# Designing a minibinder against shikimate kinase

The target is shikimate kinase from Garciella nitratireducens.

Target sequence: MKNKVLLIGMPGSGKTTLSRMLSKILQVPYIDMDDFIESQTGKEISQIFQNGEHYFRYVETQACNVLAKKKDLIIAAGGGIVKKPVNLKYFEQDTLILFIKRPIEEIIKDIDLSTRPLLKSGMHKLELLYKERYSLYKKFSDYTIENVGDINKTLEEILKIMKDEKDIIDLFKENKKRSEIYE

Starting binder: QSFLSQFDSEAEFLDFFFLLKEALFGEEGDEDEDDEEIEELMELFEEEFQELFEEFKEEMKKRR

Every structure and outcome here is computed, and none has been measured.

## The N-terminal loop and first helix

The mutant E12S+F17L leaves predicted binding unchanged. In the binder's first helix, Glu12 forms a salt bridge with the target's Lys15 and hydrogen-bonds to the Gly12 backbone; serine does neither. Leucine at 17 gives up phenylalanine's contact with target Leu119. These interactions seem dispensable, though new contacts elsewhere may compensate. The starting design remains the parent.

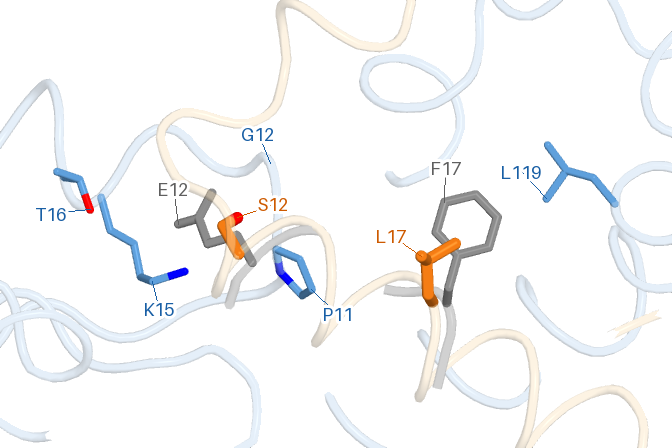
E12S+F17L near target Pro11, Gly12, Lys15 and Leu119, with old side chains gray, new ones orange and target residues blue. The close-ups each come from a single predicted structure, whose polar contacts are dashed; the text goes by what most predictions agree on, which may be fewer bonds.

D8E+D15E is favored by the calculation and becomes the parent. Both side chains lengthen while keeping their charge. In the binder's N-terminal loop, Glu8 adds hydrogen bonds to the target's Thr16 and Thr17. Glu15 retains the salt bridge to target Arg57 and the hydrogen bond to the Gly80 backbone, but loses Arg133. The extra reach at 8 is a plausible cause, although neither mutation is tested alone.

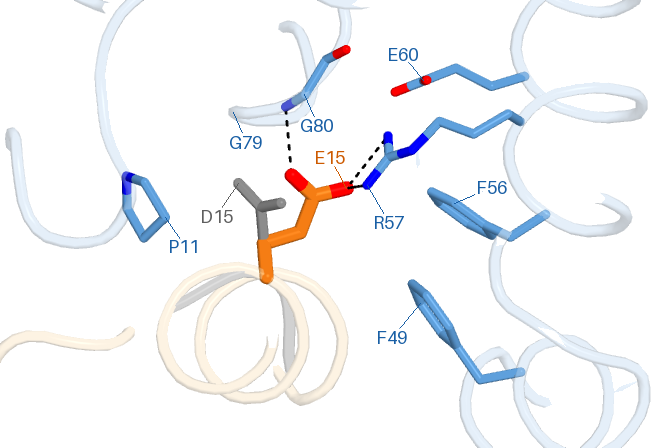
D15E with target Arg57, Glu60, Gly79 and Gly80.

With F18W+E43K, predicted binding is unchanged, so the parent stays. The larger ring at binder position 18 spans the target's Phe49 and Glu53, where phenylalanine meets only Phe49. Position 43, in the second helix, makes no lasting contact with either charge.

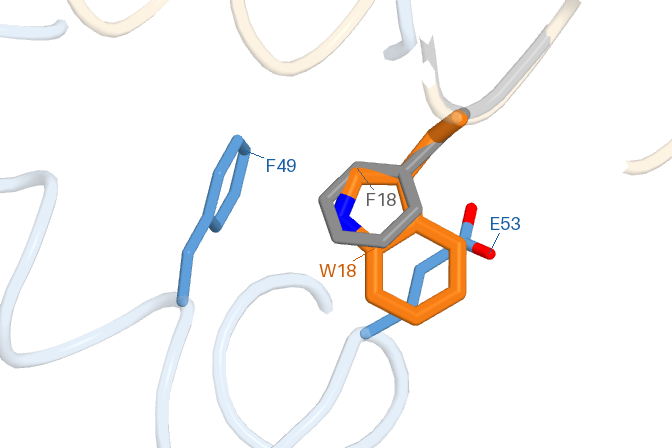
F18W beside target Phe49 and Glu53.

Q1E+E15L+L19M also leaves predicted binding unchanged and is not kept. The binder's Leu15 trades the Arg57 salt bridge for contact with the target's Phe49 and Phe56, while Met19 lies against target Met10, Pro11, Leu126 and Arg133. Hydrophobic packing may offset the lost polar bonds. Position 1 only grazes the target either way.

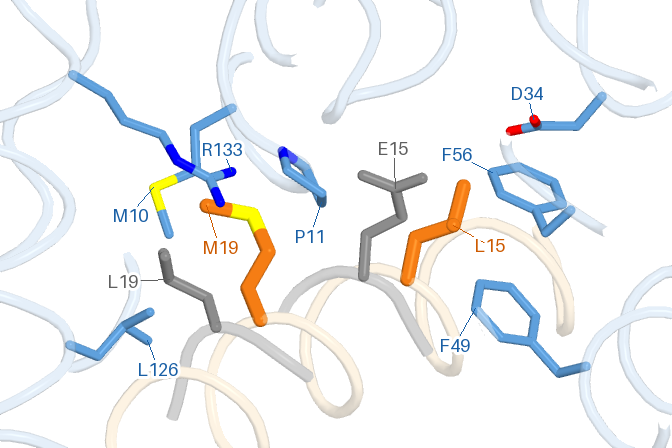
E15L+L19M among target Met10, Phe49, Phe56 and Leu126.

A11R+L19R is strongly disfavored by the calculation. The mutant cannot be placed on the target with confidence, so only the parent offers clues. There, binder Ala11 sits against the target's Asp34 and Ile45, and Leu19 against Met10, Leu126 and Leu129. A long, charged side chain probably suits that hydrophobic patch poorly, though either arginine could contribute.

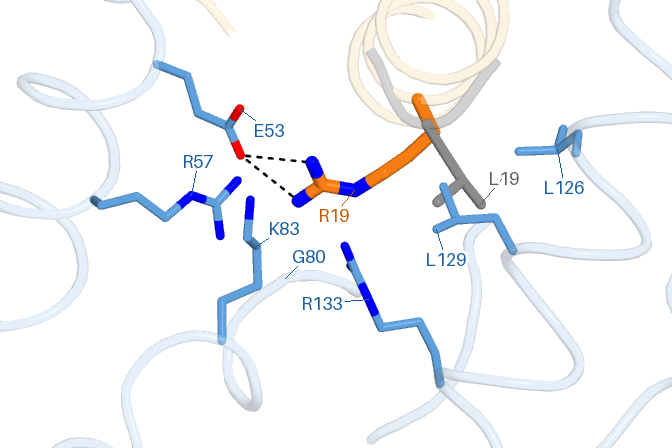
L19R with target Lys83, Leu126, Leu129 and Arg133.

Predicted binding is reduced for E10H+L14S+L52Y, and its binding geometry is again uncertain. The parent's Leu14 covers the target's Ile45, Ser46 and Phe49, a surface that small, polar serine would likely leave exposed. The mutant also removes an acid near target Glu44 and enlarges the residue against Arg116, so the cause is not isolated.

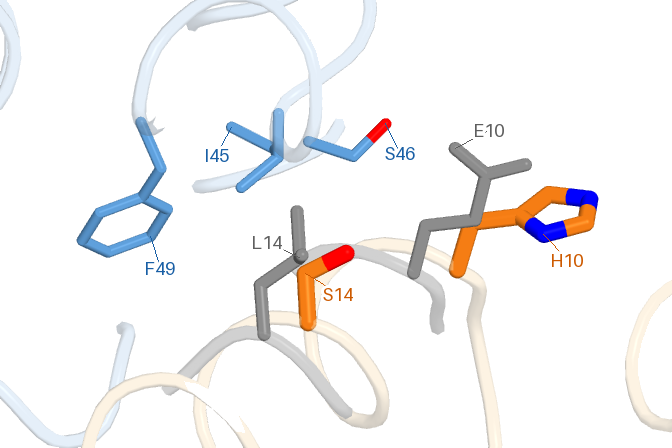
L14S+E10H near target Ile45, Ser46 and Phe49.

## The second helix and the flanking contacts

F45W+E51L+L52W leaves predicted binding unchanged, and the parent is retained. In the binder's second helix, Trp45 and Trp52 meet the same target residues as their predecessors, Leu118 and Arg116. Position 51 loses only a glancing contact with Arg116. The added bulk is accommodated without evident benefit.

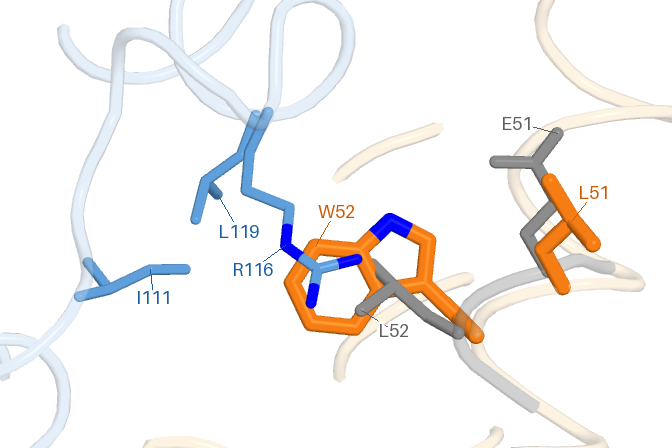
L52W+E51L near target Ile111, Arg116 and Leu119.

Q1S+Q6N+L44Q improves predicted binding and is carried forward. The binder's shorter Asn6 keeps a hydrogen bond to the target's Arg102 and adds one to the Ile107 backbone. Gln44 settles against target Leu118, which leucine only brushes, while Ser1 stays peripheral. Binder Phe3 and Phe16 also gain target Met123, so the benefit may be spread across the interface.

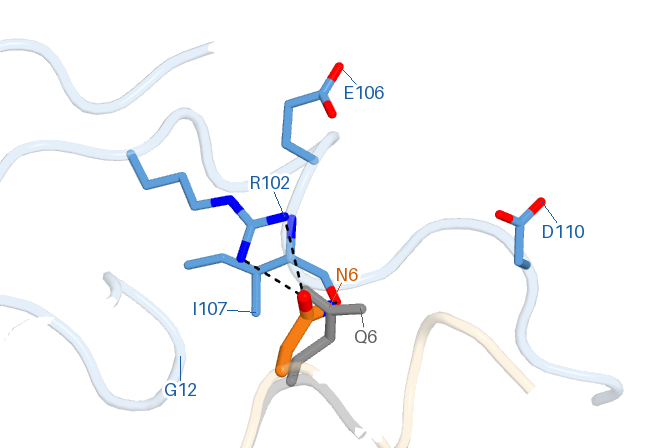
Q6N with target Arg102 and Ile107.

The calculation favors A11G+F18W, making it the new parent. Binder Gly11 draws back from the target's Asp34 and Ile45, while Trp18 adds Phe56 to its contacts with Phe49 and Glu53. Tryptophan brought no gain in F18W+E43K, so the glycine or the changed background probably matters. Removing a methyl group may let the helix seat differently.

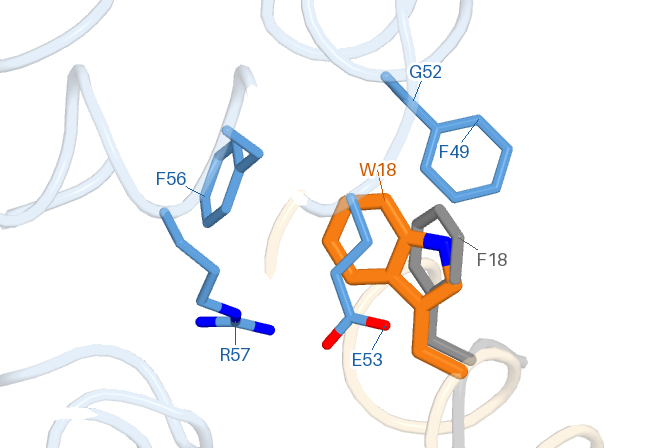
F18W among target Phe49, Glu53 and Phe56.

For S2E+G29A, predicted binding is unchanged and the parent stands. Binder Glu2 touches the target's Asp110, but any packing benefit may be cancelled by their like charges. Position 29, in the loop between the helices, stays clear of the target.

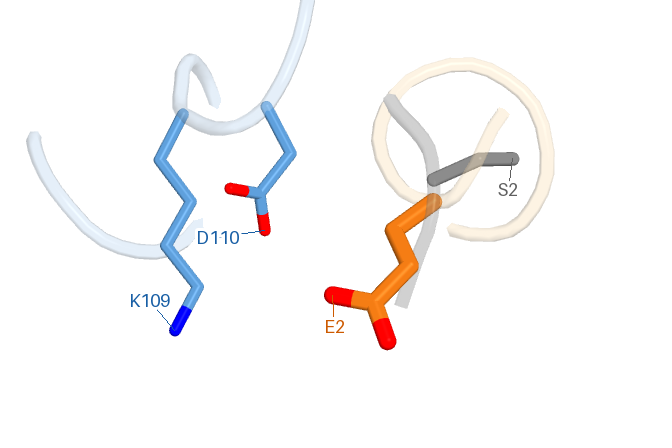
S2E near target Lys109 and Asp110.

Q44L+F45W is disfavored by the calculation. Binder Leu44 still meets the target's Leu118, but Trp45 only skims it and loses phenylalanine's contact with Leu119. Binder Phe3 and Phe16 also lose target Met123. Since an earlier parent tolerated F45W, the cost may come from removing Gln44 or from a changed fit around Leu119.

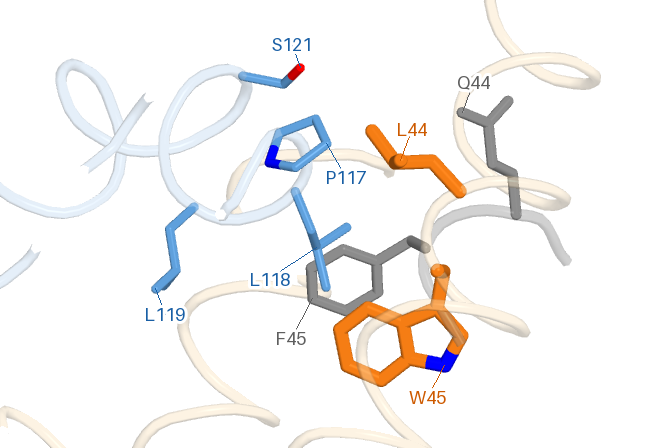
Q44L+F45W beside target Leu118 and Leu119.

Predicted binding is reduced with E12I+F45M. Binder Ile12 keeps contact with the target's Pro11 but cannot hydrogen-bond to the Gly12 backbone. Serine lost that bond without penalty, so isoleucine's branched, nonpolar shape is the likelier problem at this site. Met45 retains target Leu118 and Leu119, though it may fit them less well than a ring.

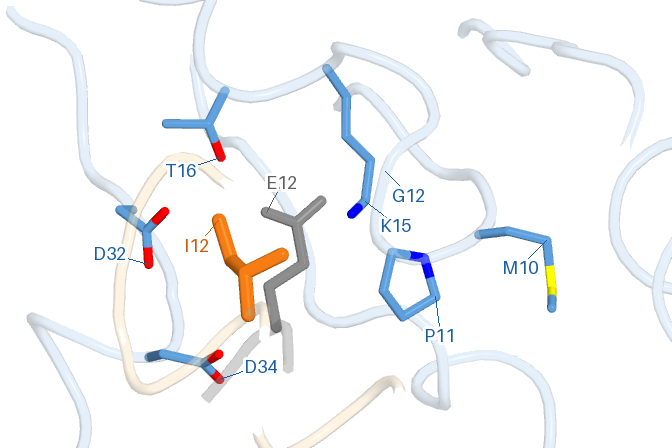
E12I with target Pro11, Gly12 and Lys15.

## The binder's outer surface and the central contacts

F17G+E40K+E47K is favored by the calculation and replaces the parent. None of these positions makes steady contact with the target before or after, and the only addition is binder Phe3 against target Ile107. The contacts do little to explain this result. The lysines make a very acidic binder less negative, which might help indirectly.

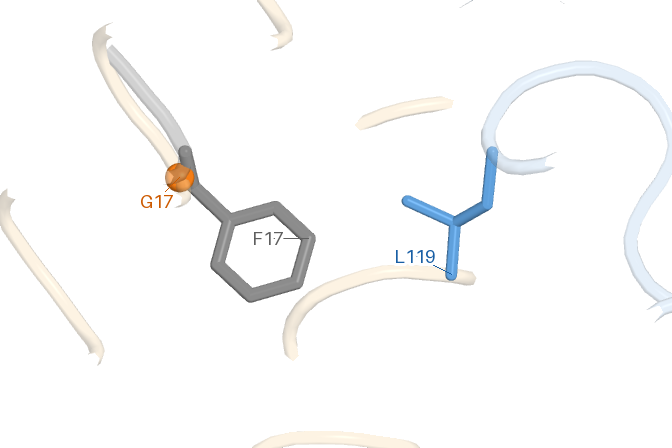
F17G near target Leu119.

E28D+D30E leaves predicted binding unchanged and is set aside. Both mutations exchange one acid for another in the binder's connecting loop, away from the target, where side-chain length should matter little.

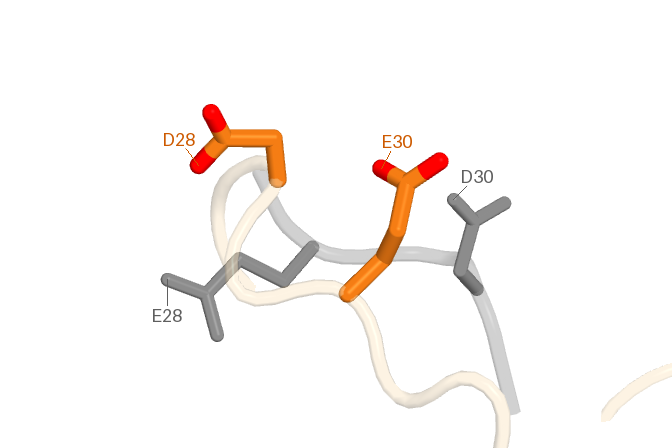
E28D+D30E, with no target residue close enough to be drawn.

E15W+Q44I+E48M reduces predicted binding. Binder Trp15 fills the site by the target's Phe49 and Arg57 but forfeits the salt bridge and the Gly80 hydrogen bond. Met48 loses glutamate's hydrogen bonds to the backbone of target Leu118 and Leu119, and Ile44 only grazes Leu118. Leucine was tolerated at 15, so tryptophan's bulk or the losses in the second helix may matter more than the missing salt bridge.

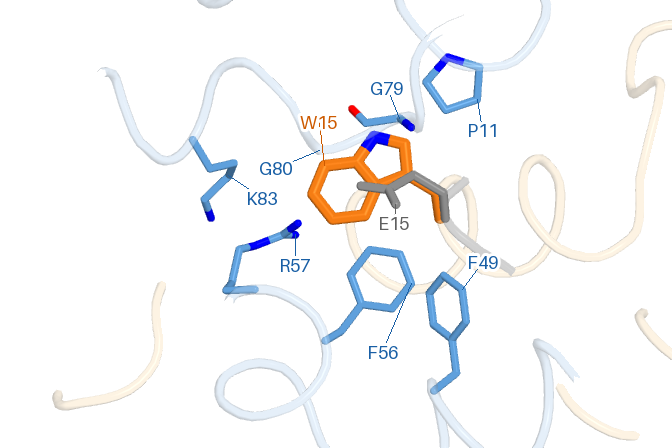
E15W among target Phe49, Arg57, Gly79 and Gly80.

Predicted binding is unchanged by E12D+E27P, so the parent remains. Binder Asp12 preserves both the contact with the target's Pro11 and the hydrogen bond to the Gly12 backbone, suggesting that a shorter acid suffices. Pro27 gives up only a faint contact with target Lys83.

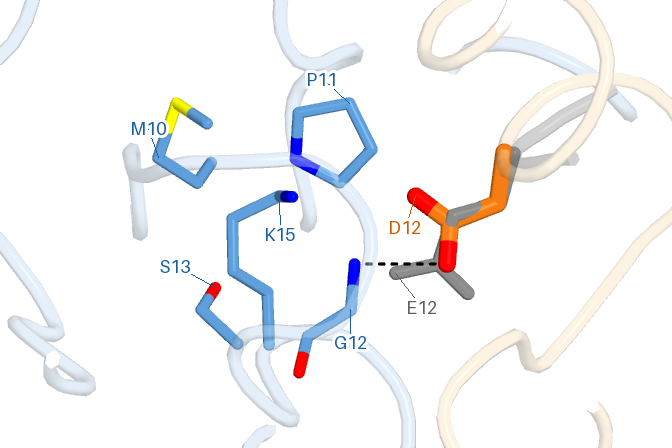
E12D beside target Pro11 and Gly12.

The calculation disfavors G11R+E15M+Q44I. Binder Arg11 gains salt bridges to the target's Asp35 and Glu38, yet nearby Leu14 loses target Ser46 and Phe49. Met15 exchanges its polar bonds for packing on target Phe49 and Phe56, much as leucine did, and Ile44 stays against Leu118. Arginine may push the helix out of place, which would fit both mutants carrying it, though it is never tested alone.

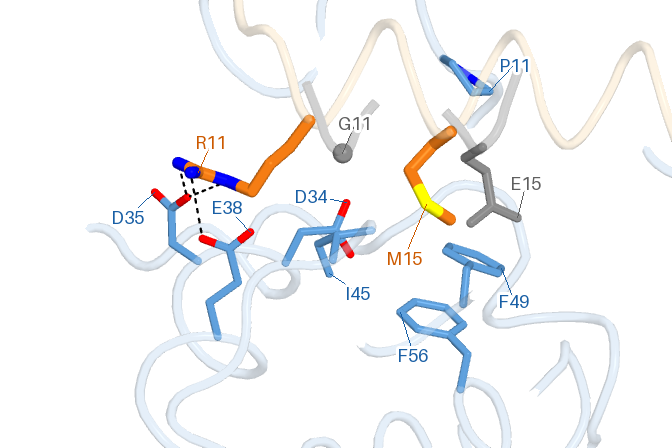
E15M+G11R with target Asp35, Glu38, Phe49 and Phe56.

## What the target asks of a binder

The best design is the parent established by F17G+E40K+E47K, and its predicted binding is greatly improved over the start. It also carries Q1S, Q6N, D8E, A11G, D15E, F18W and L44Q.

Final binder: SSFLSNFESEGEFLEFGWLLKEALFGEEGDEDEDDEEIEKLMEQFEKEFQELFEEFKEEMKKRR

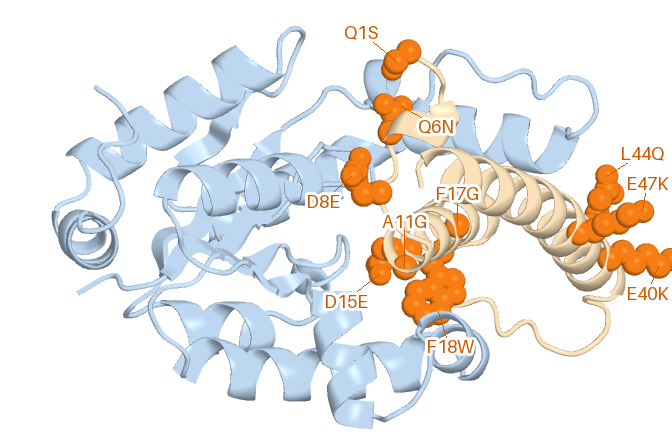
The final complex, with the target pale blue, the binder pale orange and side chains that differ from the start as orange spheres.

The predictions favor a first helix with a hydrophobic face. Binder Leu14 and Trp18 cover the target's Phe49, while Phe16, Leu19 and Leu20 gather around target Leu126. Methionine at 19 and phenylalanine at 18 appear workable. In the N-terminal loop, Phe3 lies against target Ile107 and Ile111, and Phe7 against Pro11, though neither was varied.

Polar side chains are favored where they reach a partner: binder Asn6 to target Arg102, Glu8 to Thr17 and Arg20, and Glu15 to Arg57 and Gly80, although leucine can serve at 15. Position 12 accepts glutamate, aspartate or serine, and position 11 seems best kept small. On the second helix, the favored arrangement puts Gln44, Phe45 and Glu48 against the target's Leu118 region, with Glu48 bonding to the backbone.

The predictions argue against arginine at binder positions 11 and 19, serine at 14, isoleucine at 12, tryptophan or methionine at 15, and nonpolar replacements for Gln44 or Glu48. Each warning comes from mutants with several changes, so it applies most firmly to those combinations.